The target is an NR LBD domain-containing protein from Caenorhabditis, possibly a single domain of it: MFAIPAPPVRKQLKPVISKEEYVGMKRKLRSFNNFKRHPRASRPELKVFLMAVELLYSTTDKFRQMPATQNNMDHIRGLIAKSNEFEDILIRVVLRGEKLDDVLKKNYPK

The starting design is a 68-residue minibinder: SIFARIGEIFADFVEWQLISLEEAEDENGDEESREDNRWFKQEIQEMEEKLEEAIRALAEEERRRRRQ

The two are predicted to dock like this:
Amino acid sequence: MFAIPAPPVRKQLKPVISKEEYVGMKRKLRSFNNFKRHPRASRPELKVFLMAVELLYSTTDKFRQMPATQNNMDHIRGLIAKSNEFEDILIRVVLRGEKLDDVLKKNYPK
Amino acid sequence: SIFARIGEIFADFVEWQLISLEEAEDENGDEESREDNRWFKQEIQEMEEKLEEAIRALAEEERRRRRQ
């Protein structure tokens, strides 16, 4: 009998998203209520950004149990980074009163 | 319009993600990584479709409100 070590390389990698990161993501989702209640956040264009952040988080959440290979980490971190980028735009416009057009021109010059 | 601009920004991000996933598949040929990347691509494309649908709905709603 050939001893096929069914787990000769046991890659017990941690999930891509740590428990602490997952709790932080859930906390951020709850904080969106503060943005939604702000008078400046009722504008439809900001609703699009809120939806984009929610979609990025919900998509990232689907991947939370994937093993933390370099490949998986690279792509998941890209999703998280973009969600943080959009959230920063929301903070600047909603909480600090910056104009959305100006923020977008600065962050995404065309 | 501002809706088109936001949609473009998001679509550029999605395109970059899809290109990166395809390059990783070309460089890392094991089947497990390719299966993971296929799932990423499927979910990311679904995400973009959902946002595009939402943008269309909000742009239509905004156009209707301008007439009132």

The site is mostly helical. The binder's two helices lie across a hydrophobic stretch of the target that includes Val48, Leu55, Leu56, Phe63 and Phe86, bordered by Lys62, His75 and Lys110. Every structure and effect on binding described here is computed, and none is measured. Each candidate is made from the best design so far, the baseline, and its substitutions carry forward only if it does better.

We begin with I9F, in the binder's first helix, where isoleucine rests against the target's Phe86, Leu104 and Tyr108. The variant's predicted binding underperforms the baseline. The ring keeps those partners and also reaches the target's Phe49 and Ile89, but binder Arg5 loses its hydrogen bond to the Tyr108 backbone. The added bulk may fit poorly despite touching more.

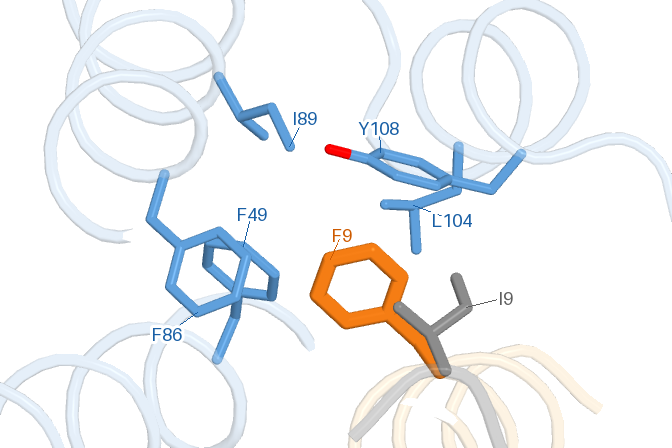
I9F among the target's Phe49, Phe86, Ile89, Leu104 and Tyr108, with the old side chain gray, the new one orange and target residues blue. Each close-up shows one of several predicted models, with close polar atoms joined by dashes; only those that persist from model to model count as bonds in the text.

The next candidate pairs F13E with D36F. Binder Phe13 lies against the target's Leu56, Gly78, Leu79 and Lys82, while Asp36 touches target Met66 and hydrogen-bonds to Asn72. Given both substitutions, predicted binding drops sharply. No reliable bound arrangement emerges. Putting charge on a greasy patch and removing a hydrogen bond could each contribute.

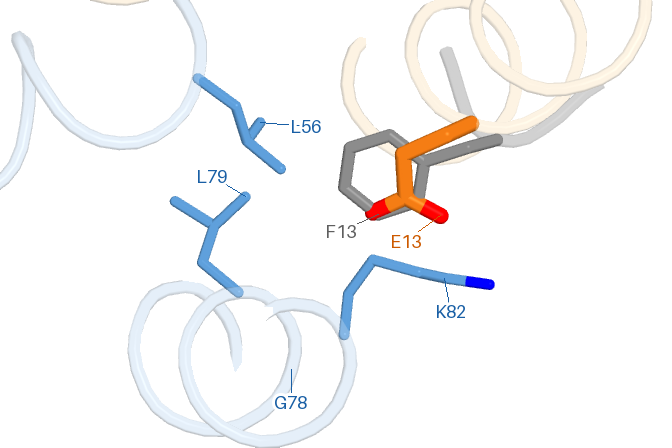
F13E with the target's Leu56, Gly78, Leu79 and Lys82.

In the second helix, E43M replaces a glutamate that touches target Phe63 and forms a salt bridge with Lys62. If the binder undergoes this substitution, the complex is expected to form less readily. Methionine keeps both neighbours and adds target Ile4, but this probably cannot repay the lost charge pair.

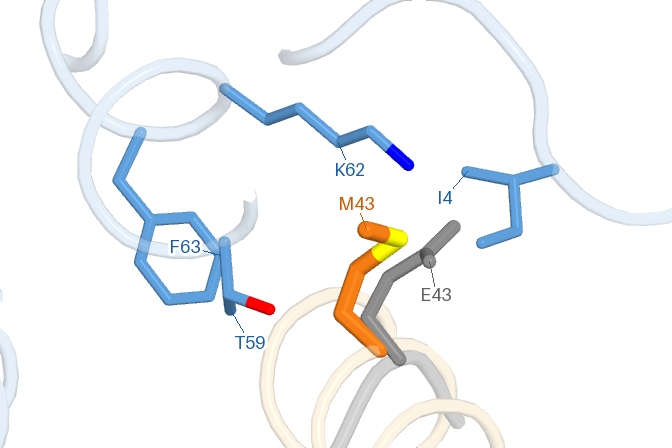
E43M beside the target's Ile4, Thr59, Lys62 and Phe63.

S20F changes a serine that hydrogen-bonds to target His75. With it present, the binder's modelled grip holds steady. The ring leans on the target's Asp74 and His75, apparently an even trade of hydrogen bonding for packing.

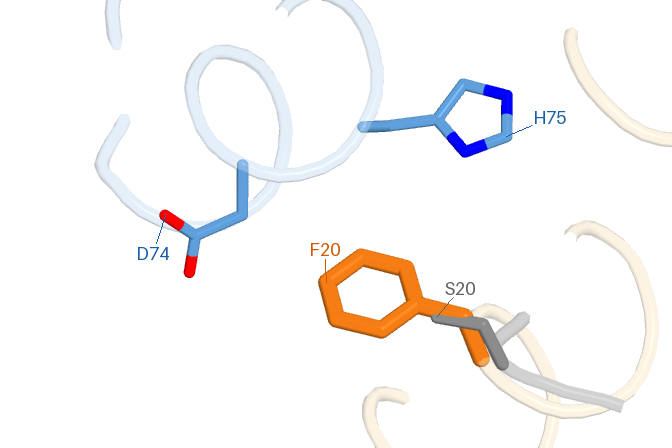
S20F next to the target's Asp74 and His75.

Now take K50L. Binder Lys50 touches target Leu55 and sits near the like charge of Lys62. This candidate parallels the baseline in predicted binding. Leucine keeps the Leu55 contact and removes the repulsion, which suggests that the repulsion costs little.

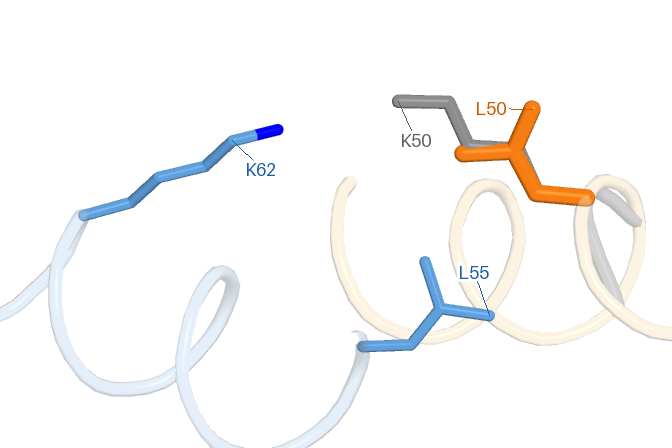
K50L near the target's Leu55 and Lys62.

D36E and L51P come together. Binder Asp36 meets the target's Met66 and Asn72, and binder Leu51 nestles against its Met51, Ala52 and Leu55. Computed binding falls steeply, and the binder cannot be placed with confidence. Proline tends to break helices and is the likelier cause, though neither substitution is tested alone.

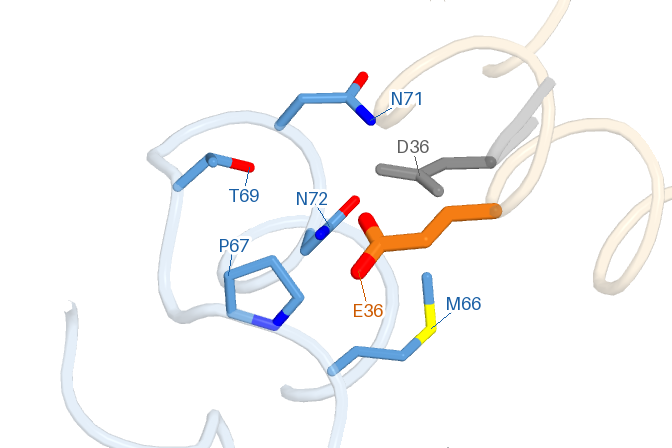
D36E, with the variant laid onto the earlier design's pose, near the target's Met66, Asn71 and Asn72.

I6L swaps one isomer for another at a position touching the target's Glu45, Val48 and Phe49. The complex is predicted to form less readily. Leucine retains these contacts and adds target Leu104, while binder Phe10 loses target Ala52. The different branching may disturb nearby packing.

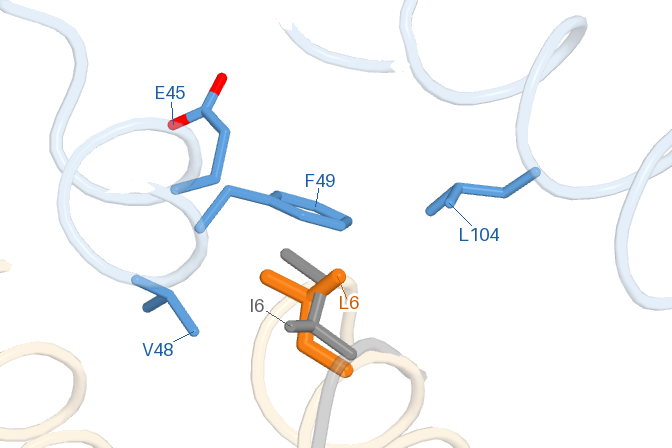
I6L among the target's Glu45, Val48, Phe49 and Leu104.

Near the binder's C-terminus, E62V replaces a glutamate that only grazes target Pro44. With valine there, the expected hold on the target is about unchanged. Valine sits more fully against Pro44, but this peripheral contact seems to add little.

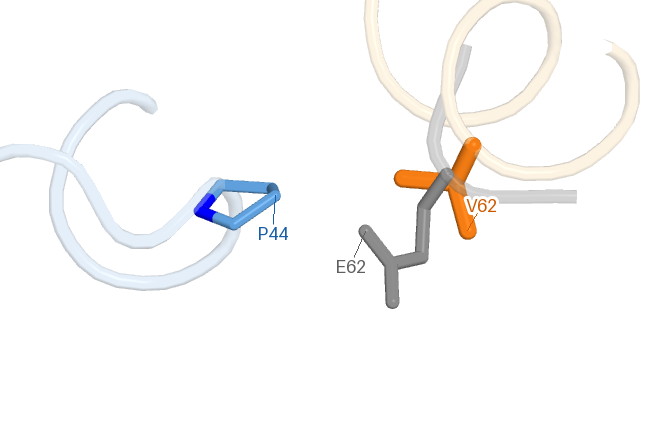
E62V beside the target's Pro44.

I9Y returns to the isoleucine lodged among the target's Phe86, Leu104 and Tyr108. Predicted binding underperforms the baseline by a wide margin. Tyrosine adds contacts with target Phe49 and Ile89 and a hydrogen bond to Glu85, while binder Phe3 loses target Val48. As with phenylalanine, the ring is probably too large, and partly burying a hydroxyl may cost more still.

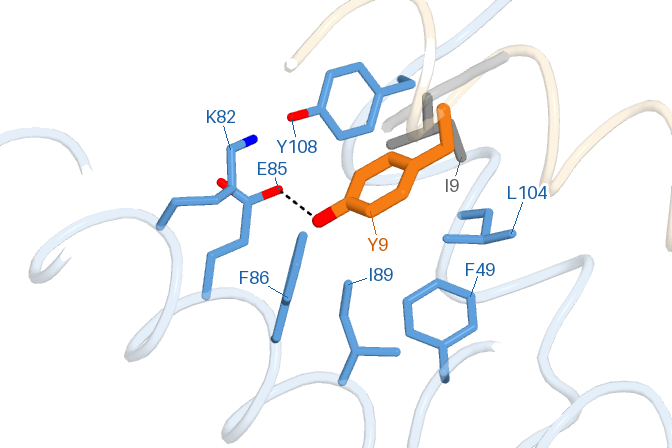
I9Y among the target's Phe49, Glu85, Phe86, Ile89, Leu104 and Tyr108.

Q17F replaces a glutamine that hydrogen-bonds to the backbone of target His75. Given this substitution, predicted binding rises, and the candidate becomes the baseline. The ring lies against the target's His75 and Leu79. Covering that surface is likely worth more than a hydrogen bond for which water competes.

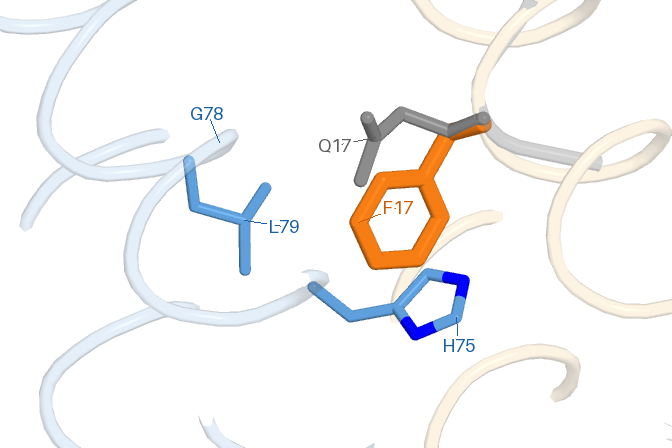
Q17F with the target's His75, Gly78 and Leu79.

One helical turn away, F13I replaces a ring that now touches the target's Leu56, Leu79 and Lys82. The complex is expected to form about as readily as before. Isoleucine exchanges those partners for target Phe86, so a smaller hydrophobic side chain seems sufficient, at least alongside binder Phe17.

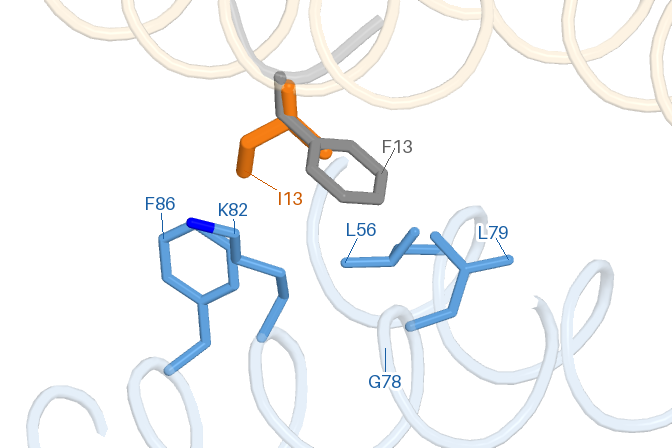
F13I among the target's Leu56, Leu79, Lys82 and Phe86.

Consider A4S with E62D. Binder Ala4 has no consistent target contact, and Glu62 only brushes target Pro44. Provided both substitutions are present, the modelled hold tightens, and they join Q17F in the baseline. Binder Asp62 settles against Pro44, while Ser4 finds no steady partner. The contacts do not explain the gain, since valine also met Pro44 without benefit, and neither substitution can be credited alone.

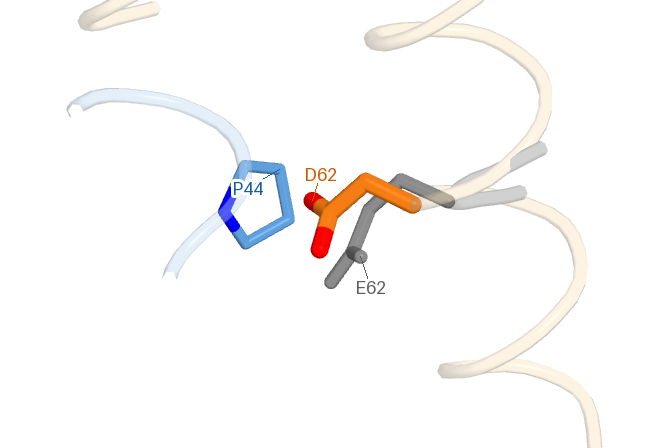
E62D beside the target's Pro44.

I9V and I55V each shorten an isoleucine, the first touching the target's Phe86, Leu104 and Tyr108, the second its Val48. This candidate's predicted binding falls short of the baseline. Binder Val9 no longer reaches Leu104, and Val55 scarcely meets Val48. Looser packing at either place could be responsible.

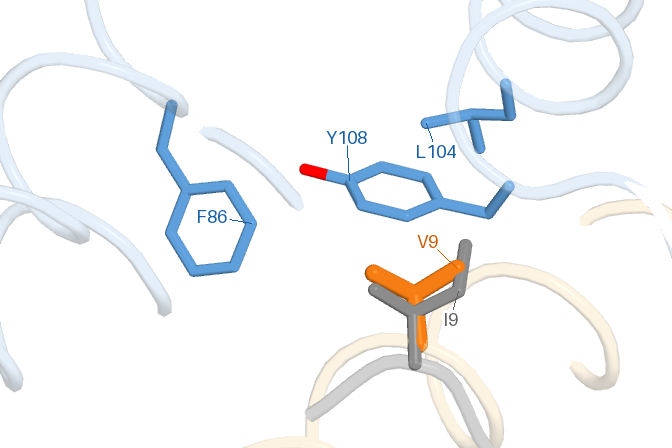
I9V with the target's Phe86, Leu104 and Tyr108.

Next, E35A accompanies L51H. Binder Glu35 has no regular partner on the target, whereas Leu51 rests on the target's Met51, Ala52 and Leu55. Computed binding drops a long way. The binder shifts, and histidine is left just skimming target Val48. A polar ring probably suits this hydrophobic patch poorly, although E35A may play a part.

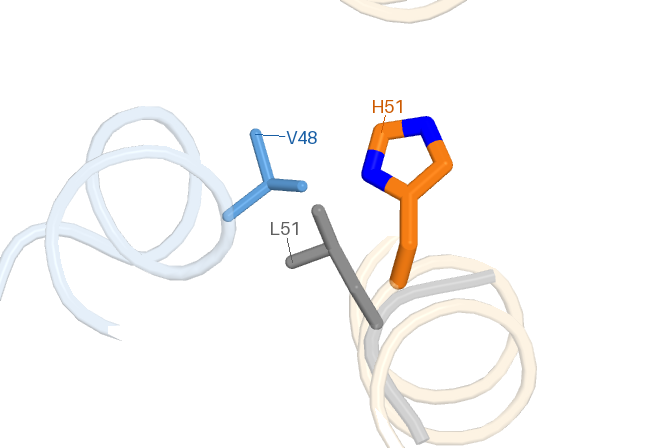
L51H near the target's Val48, with the old binder laid onto the new pose.

E8L replaces a glutamate that forms a salt bridge with target Lys110. With this substitution, the complex is predicted to form less readily. Leucine hardly reaches the lysine, so the charge pair appears to be lost with little packing in return.

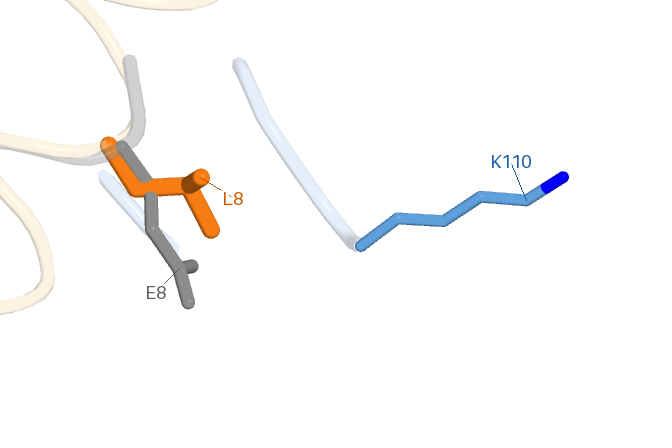
E8L beside the target's Lys110.

Another candidate combines L21F with E43M. Binder Leu21 touches target His75, and Glu43 pairs with target Lys62 while touching Phe63. With both present, the expected hold loosens greatly. Binder Phe21 stays on His75, while Met43 leaves Lys62 and lies against the target's Ile4, Pro5, Thr59 and Phe63. The missing salt bridge likely matters again, but the larger loss could reflect L21F or the changed baseline.

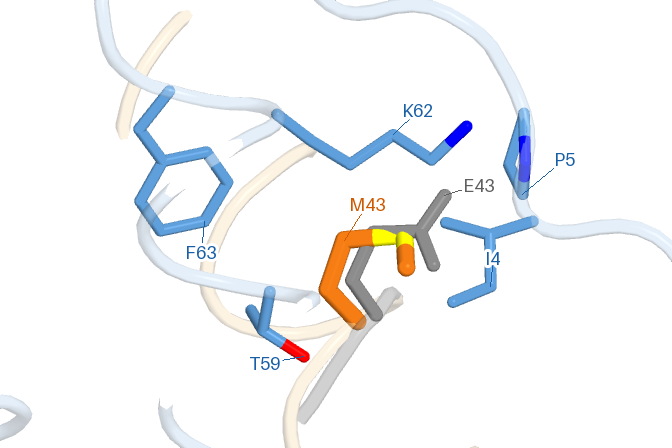
E43M among the target's Ile4, Pro5, Thr59, Lys62 and Phe63.

L58G removes a side chain that lies against the target's Lys47 and Val48. The variant's predicted binding parallels the baseline, so leucine stays. Glycine makes only glancing contact with the target's Pro44 and Val48, suggesting that packing at this position contributes little.

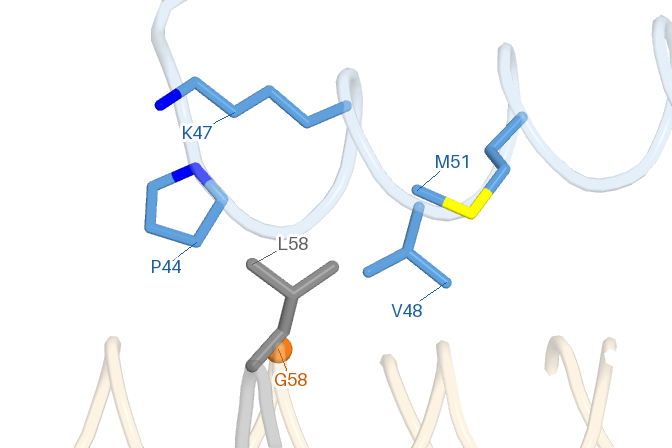
L58G near the target's Pro44, Lys47, Val48 and Met51.

The best design overall carries A4S, Q17F and E62D, has a confidently modelled interface, and is predicted to bind better than the start: SIFSRIGEIFADFVEWFLISLEEAEDENGDEESREDNRWFKQEIQEMEEKLEEAIRALAEEDRRRRRQ

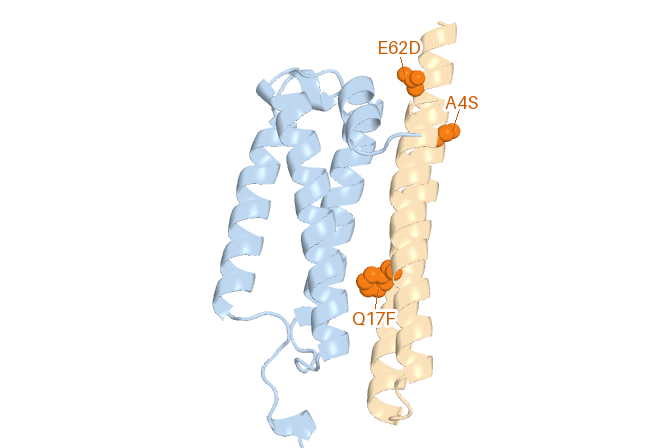
The whole final complex, with the target pale blue, the binder pale orange and the side chains changed by A4S, Q17F and E62D as orange spheres.

For this target, the predictions favor a closely fitted hydrophobic face across both binder helices. They prefer isoleucine at positions 6 and 9, phenylalanine at 17 against the target's His75 and Leu79, and probably leucine at 51. Position 13 accepts phenylalanine or isoleucine. Binder Phe3, Phe10, Trp39, Phe40 and Met47 also line this face, though their importance is untested.

Around that core, the predictions favor glutamates at binder positions 8 and 43, paired with the target's Lys110 and Lys62, and the combination of binder Ser4 and Asp62. Binder positions 20, 50 and 58 tolerate the substitutions tried. The changes to avoid are aromatic rings at 9 and hydrophobic replacements for those two glutamates. On the less certain evidence of paired substitutions, avoid also a charge at 13, proline or a polar ring at 51, and shortening 9 and 55 together.